Engineer: What is the target?

Analyst: A bacteriocin-protection protein, or possibly one domain of it.

Engineer: And the site?

Analyst: A patch of strands with neighbouring helices and loops. Every structure and binding effect here is a computer prediction, not a measurement.

Engineer: The target sequence is: MEVGETLLVESPEAWRTWLERHHRAKREIWLITFKKGSGGRSLDYDSTLNEAICFGWIDGMIKGVDATHYVARWSPRRPRGNWTEGNLARARQLYAAGRMTPAGIASLPAGTLDAS

The starting design, a 91-residue minibinder, is: SKEERKKLLKEIMKALEKVYEEAKKKGDKDFKNQAIFAVIDVVEENKGKVKITKKDLEEVVKYIKKKGMLSPGSLNDFKSQLENKIEFDDQ

A model of the two together, with the target as the first chain:
Amino acid sequence: MEVGETLLVESPEAWRTWLERHHRAKREIWLITFKKGSGGRSLDYDSTLNEAICFGWIDGMIKGVDATHYVARWSPRRPRGNWTEGNLARARQLYAAGRMTPAGIASLPAGTLDAS
Amino acid sequence: SKEERKKLLKEIMKALEKVYEEAKKKGDKDFKNQAIFAVIDVVEENKGKVKITKKDLEEVVKYIKKKGMLSPGSLNDFKSQLENKIEFDDQ
Repeated sequence: MEVGETLLVESPEAWRTWLERHHRAKREIWLITFKKGSGGRSLDYDSTLNEAICFGWIDGMIKGVDATHYVARWSPRRPRGNWTEGNLARARQLYAAGRMTPAGIASLPAGTLDAS
Repeated sequence: SKEERKKLLKEIMKALEKVYEEAKKKGDKDFKNQAIFAVIDVVEENKGKVKITKKDLEEVVKYIKKKGMLSPGSLNDFKSQLENKIEFDDQ
């Protein structure tokens, strides 16, 4: 798999803004992630994942670029894609916090938000 | 080659031990995530020499289990995340 368009985001707000504008039209984005100790700044994994879930996006392949950073692929979830229990719990927390978009909610497995 | 594959696995296990010992000293609860990225670092550094297989990942998982580095649930998540993030050789 070849690396496509890359993007550096340094805050959850910048990443969310990109998703708001592009989550329907783009098929992927490769986020630049700096290695520990490299001196570079990039958004942490948990913050990146939280915003992605809010828009029905998921992480995938990681590729090393050089000694300082990776690029990590983010893309829309496939219909009926697999969910880990950790990501379901995270999605429920994001929903309860009012952070999920309609696209994020539509990506959830049936019954995810049931009260039982 | 077989020799390069053994070296890859040894490097992965050494990196995991280092991260584990550091996490124990700090009482760091984020060991699982640090371990995931430590494996990715070694795999990507060696990509031009040897490409990791799913069998290699099973050996790493067995090692972590034998050493008691992660709970069963965390170990399952560790394996799942690496399977999703790493490009494996066909086996």

Mutations refer to the binder, and each mutant is built on and compared with the reference, the best design so far. The start has no reliable pose, so Glu44, in its second helix, has no known partners. What's the likely effect of p.Glu44Gly?

Analyst: Likely a loss in binding. The pose stays uncertain, so contacts offer no explanation, though glycine generally weakens helices.

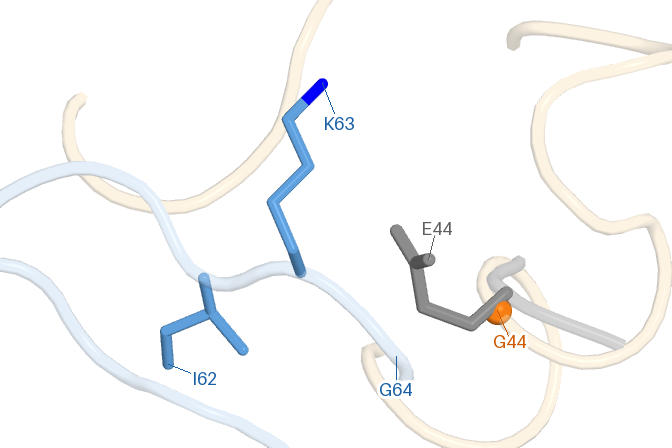
Close-up of p.Glu44Gly near target Ile62, Lys63 and Gly64, with the old side chain gray, the new one orange and target residues blue. Throughout, dashed lines are the polar contacts of just the one model drawn; the text counts only contacts that most of the models share.

Engineer: Is p.Glu4Lys + p.Phe37Asn, in the first and second helices, bad news for binding?

Analyst: Yes, bad news in the prediction. Again no dependable pose emerges, and the two effects can't be separated.

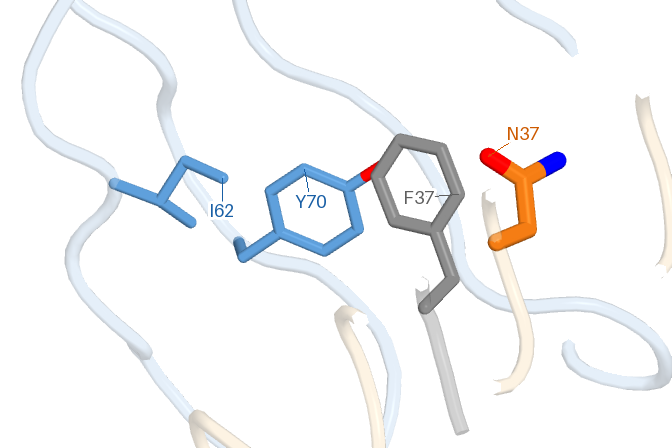
Position 37 in p.Phe37Asn, with target Ile62 and Tyr70.

Engineer: Suppose someone swaps in p.Glu44Asp + p.Lys47Tyr, both in the second helix. Is that an upgrade?

Analyst: No, a predicted downgrade. Shortening one acid and trading a positive charge for a ring leaves the placement unresolved.

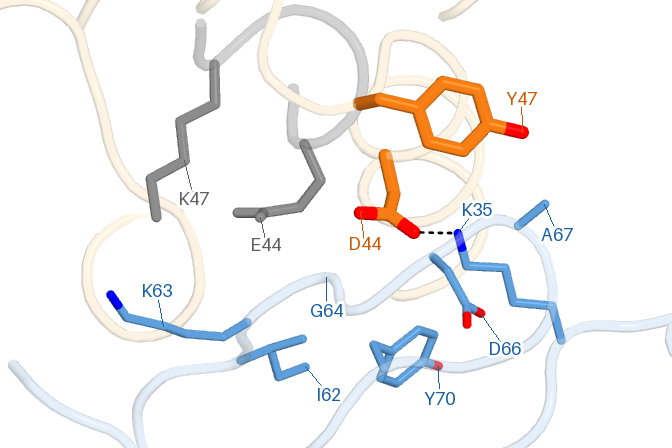
The mutations p.Glu44Asp + p.Lys47Tyr, with target residues including Lys35, Ile62 and Tyr70.

Engineer: What should we expect from p.Asn84His, in the fourth helix?

Analyst: Likely weaker binding, with no trustworthy pose to show why. The start remains the reference.

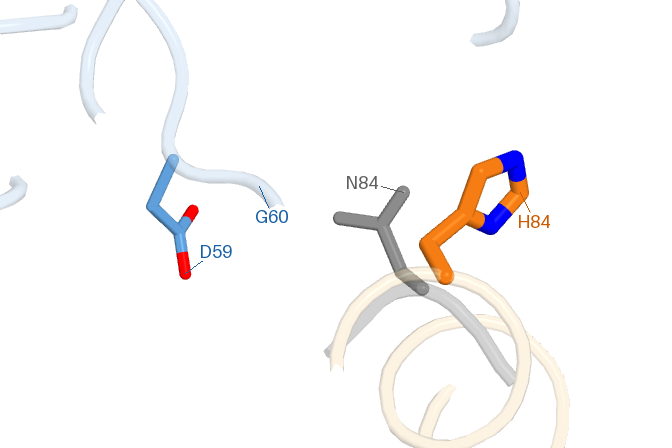
A view of p.Asn84His beside target Asp59 and Gly60.

Engineer: Does p.Glu44Met + p.Lys47Glu spell trouble for binding?

Analyst: No, it's predicted good news, and both mutations enter the reference. A confident pose appears. Met44 nestles against target Ile62 and Tyr70 and makes a backbone hydrogen bond with Lys35, while Glu47 grazes Lys35 and Gly64. Methionine plausibly suits that hydrophobic surface, and glutamate the nearby positive charge, but this mutant can't divide the credit.

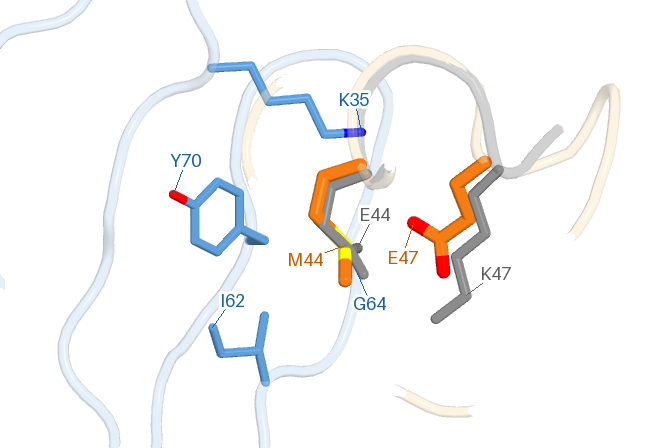
The earlier binder overlaid on the pose of p.Glu44Met + p.Lys47Glu, with target Lys35, Ile62, Gly64 and Tyr70.

Engineer: In the second helix, Ile40 rests on target Ile62 and Tyr70, and Glu47 grazes Lys35. Would p.Ile40Leu + p.Glu47Lys be an upgrade?

Analyst: No, a large predicted downgrade, and the pose is lost. Lys47 may repel target Lys35, though leucine's different branching could also matter.

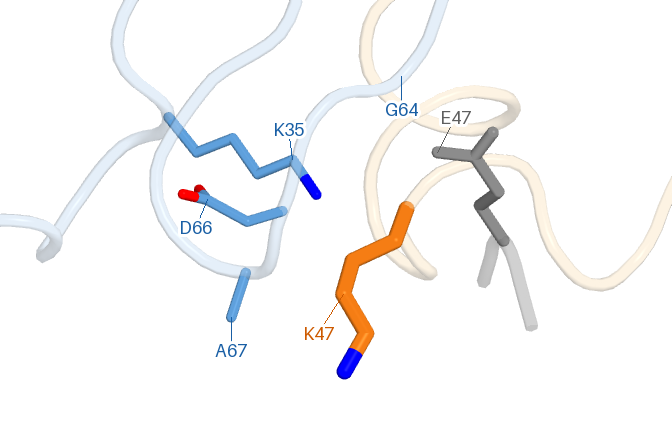
Position 47 in p.Glu47Lys, with target Lys35, Gly64, Asp66 and Ala67.

Engineer: Lys85, in the fourth helix, forms a salt bridge with target Asp59 and meets Ile62 through packing and a backbone hydrogen bond. Glu87, in a loop, pairs with target Lys63. What's the likely effect of p.Lys85Ala + p.Glu87Arg?

Analyst: Likely a large loss, with no reliable pose left. Alanine can't pair with Asp59, and arginine probably sets like charges together at Lys63.

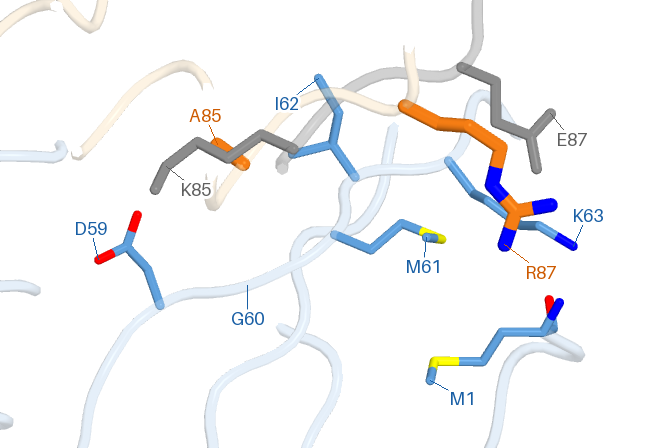
The mutations p.Lys85Ala + p.Glu87Arg, with target residues including Asp59, Ile62 and Lys63.

Engineer: Met44 lies against target Ile62 and Tyr70. Is p.Met44Asp bad news?

Analyst: Yes, very bad news for predicted binding. This mutation alone undoes the pose, presumably because a short, charged side chain is costly to bury on a hydrophobic surface.

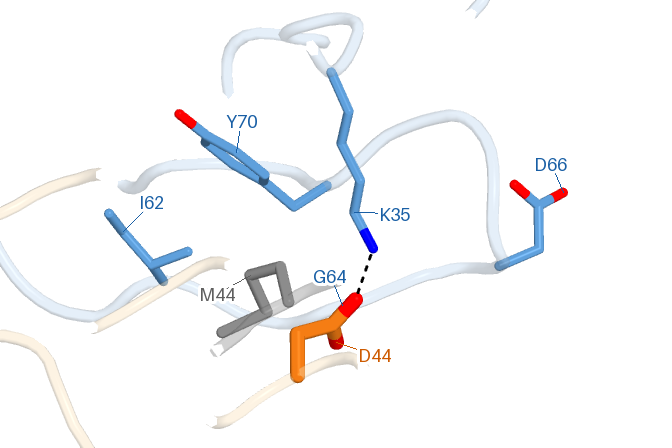
Close-up of p.Met44Asp, with target residues including Lys35, Ile62 and Tyr70.

Engineer: Phe37 leans on target Tyr45, and Glu87 pairs with Lys63. Suppose we use p.Phe37Tyr + p.Glu87Ala. An upgrade?

Analyst: No, more of a wash in the prediction, so the reference stands. Tyr37 keeps Tyr45, reaches Ile62 and hydrogen-bonds to Asp59, while Ala87 has no lasting contact. A gain may offset a loss, or neither may matter much.

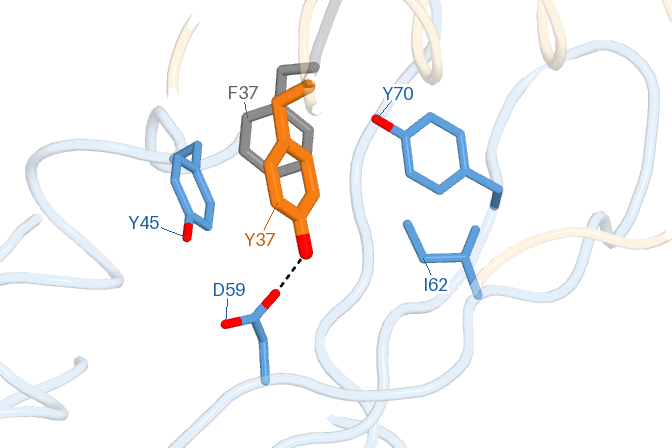
Position 37 in p.Phe37Tyr, with target Tyr45, Asp59, Ile62 and Tyr70.

Engineer: In the fourth helix, Asp77 touches target Thr84, and Lys85 pairs with Asp59. What's the likely effect of p.Asp77Ser + p.Lys85Phe?

Analyst: Likely a steep loss, and the pose becomes unreliable. A ring can't replace lysine's charge beside Asp59, although Ser77 may contribute too.

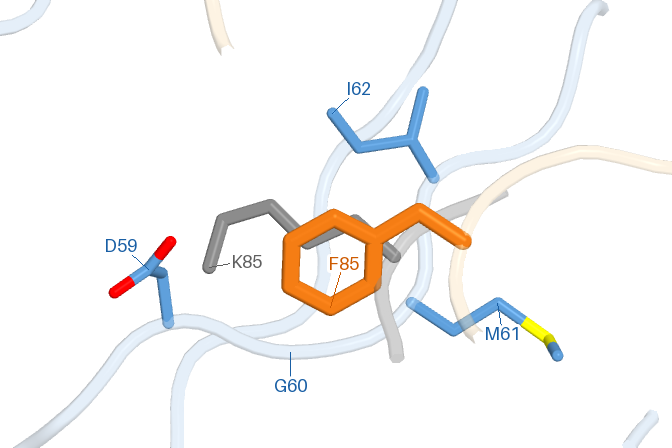
A view of p.Lys85Phe, with target Asp59, Gly60, Met61 and Ile62.

Engineer: Phe37 sits on target Tyr45. Is p.Phe37Val bad for binding?

Analyst: No, it's predicted to help, and Val37 joins the reference. It still touches Tyr45, so the contacts don't explain the gain. Perhaps a compact hydrophobic side chain lets the helix seat better.

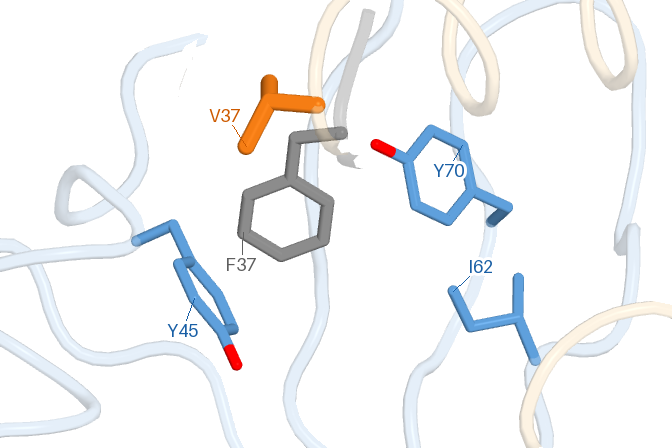
Close-up of p.Phe37Val, with target Tyr45, Ile62 and Tyr70.

Engineer: Gln81, in the fourth helix, brushes target Tyr45, while Lys85 engages Asp59 and Ile62. Would p.Gln81Tyr + p.Lys85Leu improve things?

Analyst: No, it's a large predicted downgrade. Tyr81 hydrogen-bonds to Tyr45 and Asp59, and Leu85 lies against Asp59 and Gly60, keeping the backbone bond to Ile62. The salt bridge is gone, though, and the new contacts apparently can't make up for it.

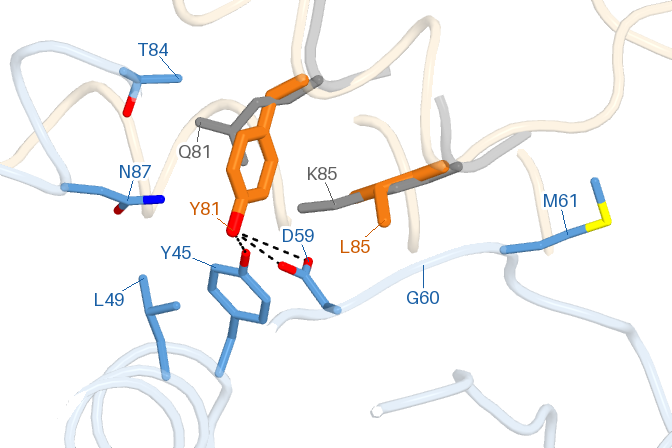
The mutations p.Gln81Tyr + p.Lys85Leu, with target residues including Tyr45, Asp59 and Gly60.

Engineer: In the second helix, Asn33 contacts target Tyr45, and Asp41 hydrogen-bonds to Tyr70. What's the likely effect of p.Asn33Thr + p.Asp41Arg?

Analyst: Likely a gain, and both are carried into the reference. Thr33 stays on Tyr45, while Arg41 only skims the target's Thr33, Phe34 and Tyr70. Binder Glu45 gains a hydrogen bond to the backbone of target Lys36, and Ile40 leaves Tyr70. The helix may settle differently, but neither mutation can be singled out.

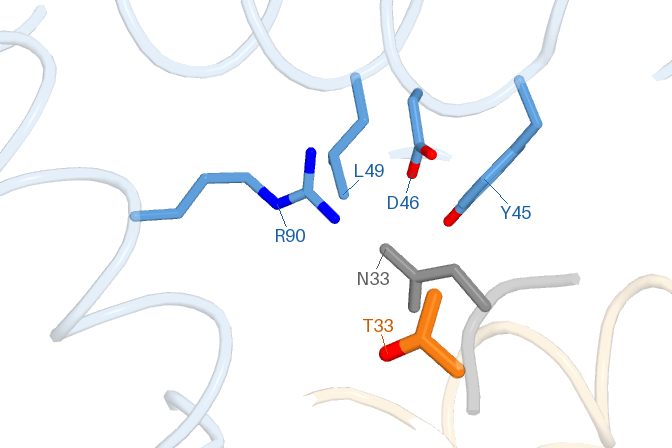
Position 33 in p.Asn33Thr, with target Tyr45, Asp46, Leu49 and Arg90.

Engineer: Asp77 now just grazes target Thr84, and Lys85 still bonds with Asp59 and Ile62. Is p.Asp77Gln + p.Lys85Val bad news?

Analyst: Yes, predicted binding falls sharply and no dependable pose survives. Losing the lysine's charge is again the likely cause, though it isn't tested alone.

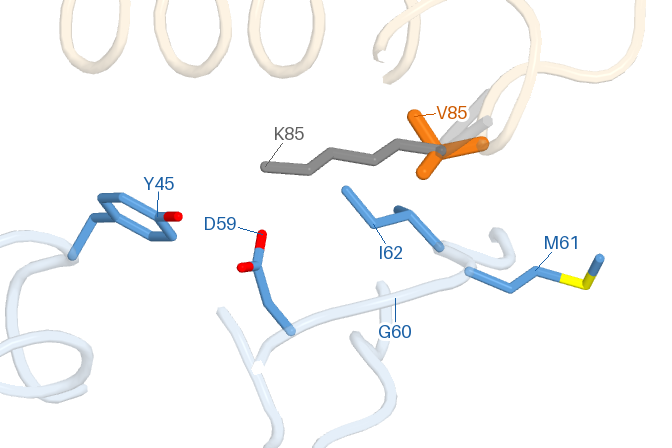
A view of p.Lys85Val, with target residues including Tyr45, Asp59 and Ile62.

Engineer: Lys18, in the first helix, and Lys32, in the second, make no lasting target contact. Is p.Lys18Glu + p.Lys32Gly an upgrade?

Analyst: No, a predicted wash, and it isn't kept. Neither new residue engages the target, which probably explains the tolerance. Elsewhere, Ile40 regains target Tyr70, and Asp77 and Gln81 settle against Thr84, without evident benefit.

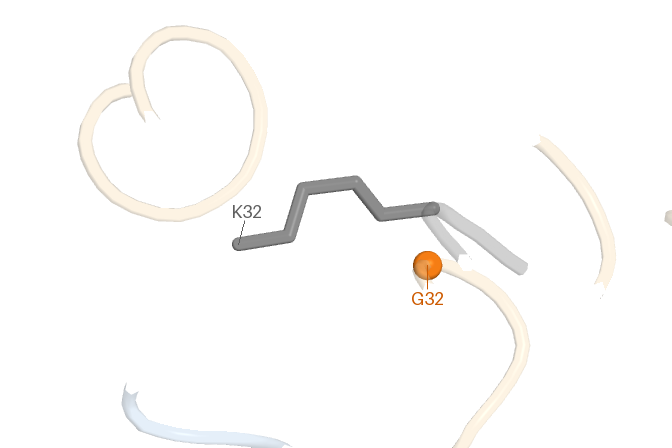
Close-up of p.Lys32Gly, with no target residue near enough to be drawn.

Engineer: In the second helix, Glu45 lies against target Lys35 and Lys36 and bonds to the latter's backbone. Glu47 now forms a salt bridge with Lys35. What's the likely effect of p.Glu45Gln + p.Glu47Gln?

Analyst: Likely a large loss. Gln45 keeps the hydrogen bond but not the packing, and Gln47 merely brushes Gly64, although Ile40 regains Tyr70. Glutamine is about glutamate's size, so the missing negative charge beside these lysines is the probable cause.

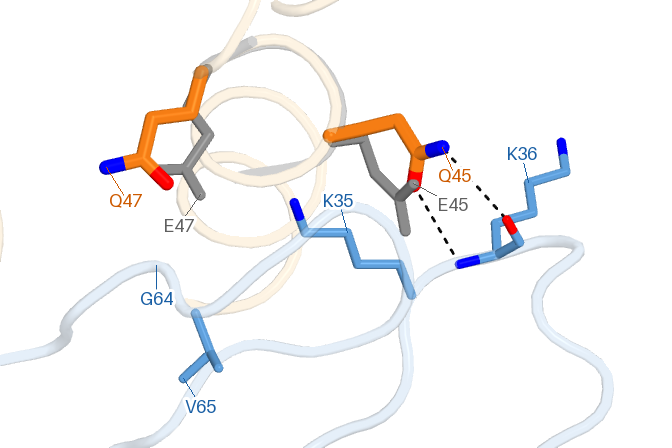
The mutations p.Glu45Gln + p.Glu47Gln, with target Lys35, Lys36, Gly64 and Val65.

Engineer: Given those same Glu45 contacts, is p.Glu45Asp bad news?

Analyst: No, neither good nor bad in the prediction, so Glu45 stays. Asp45 loses touch with Lys35 but keeps both the packing and the hydrogen bond at Lys36. A shorter acid seems to serve equally well.

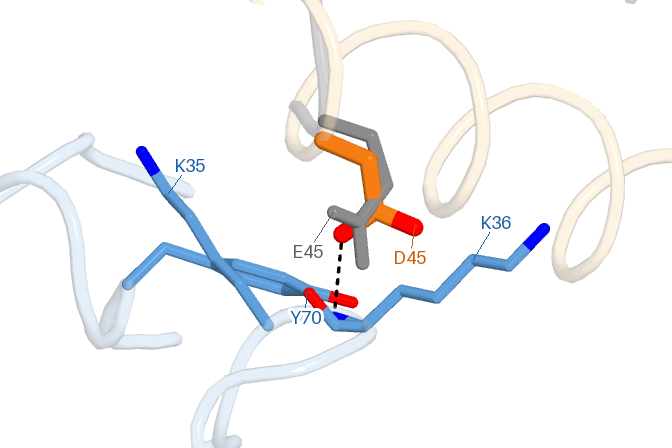
Close-up of p.Glu45Asp, with target Lys35, Lys36 and Tyr70.

Engineer: Arg41 skims target Thr33, Phe34 and Tyr70, and Glu47 pairs with Lys35. Suppose someone swaps in p.Arg41Asp + p.Glu47Lys. An upgrade?

Analyst: No, a severe predicted downgrade. Asp41 recovers its hydrogen bond to Tyr70, but Lys47 lies against Val65 and Asp66, without the Lys35 salt bridge. Glu45 also loses its Lys35 contact and its bond to Lys36. The charge reversal at 47 plausibly disturbs this region, though Asp41 may share the blame.

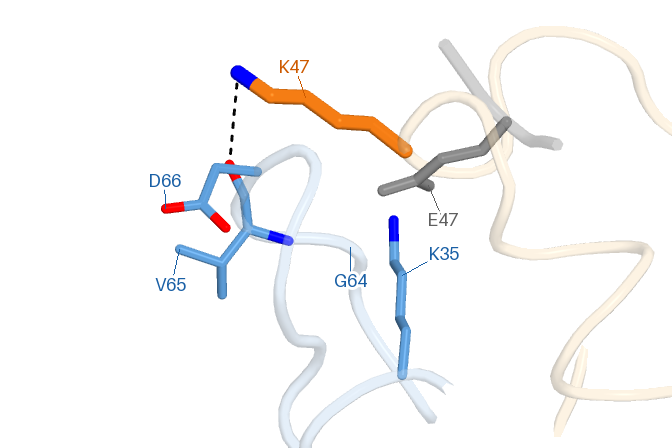
Position 47 in p.Glu47Lys, with target Lys35, Gly64, Val65 and Asp66.

Engineer: Ile40 rests on target Ile62, and Arg41 has those same light contacts. What's the likely effect of p.Ile40Leu + p.Arg41Val?

Analyst: Likely a large loss. Leu40 still meets Ile62 and Val41 grazes Tyr70, so the contacts explain little. Both mutants containing Leu40 fare poorly, hinting that shape matters there, but each carries another mutation.

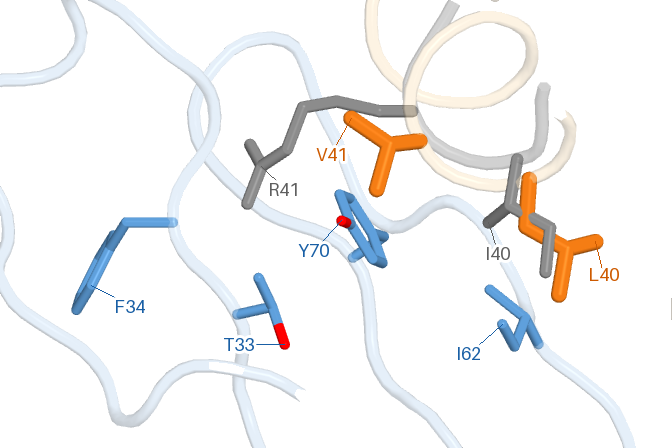
The mutations p.Ile40Leu + p.Arg41Val, with target Thr33, Phe34, Ile62 and Tyr70.

Engineer: Which design is best overall?

Analyst: The one carrying p.Asn33Thr + p.Phe37Val + p.Asp41Arg + p.Glu44Met + p.Lys47Glu, all in the second helix. It has a confident interface and far better predicted binding than the start.

Its sequence is: SKEERKKLLKEIMKALEKVYEEAKKKGDKDFKTQAIVAVIRVVMENEGKVKITKKDLEEVVKYIKKKGMLSPGSLNDFKSQLENKIEFDDQ

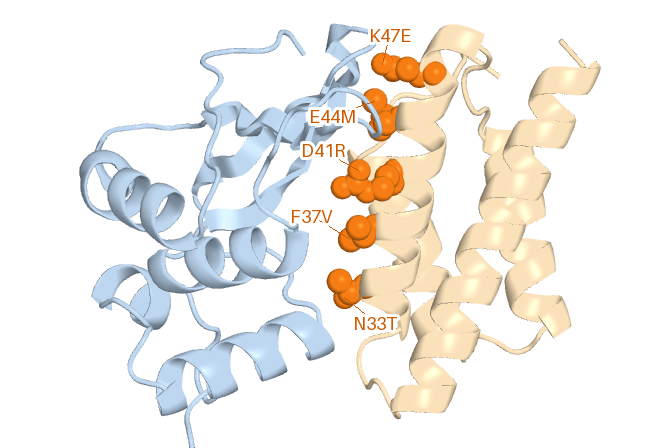
The whole final complex, with the target pale blue, the binder pale orange and side chains that differ from the start as orange spheres.

Engineer: What does this target want from a binder?

Analyst: The predictions favor a hydrophobic core flanked by matching charges. Binder Met44 covers target Ile62, Lys63 and Tyr70, with Ile40 also on Ile62. Against target Tyr45, compact Val37 beats phenylalanine and is joined by Thr33, whose benefit is seen only together with Arg41.

Around that core, they favor acids at binder positions 45 and 47, facing target Lys35 and Lys36, and Lys85, which pairs with target Asp59 and bonds backbone to backbone with Ile62. Binder Asp30 pairs with target Arg90, and Gln34 hydrogen-bonds to Asp46, though neither is varied. Binder Glu87 pairs with Lys63 but may be replaceable.

The clearest thing to avoid is an acid at 44. On the evidence of paired mutations, the predictions also disfavor lysine at 47, neutralizing both 45 and 47, hydrophobic replacements for Lys85 and, more tentatively, leucine at 40.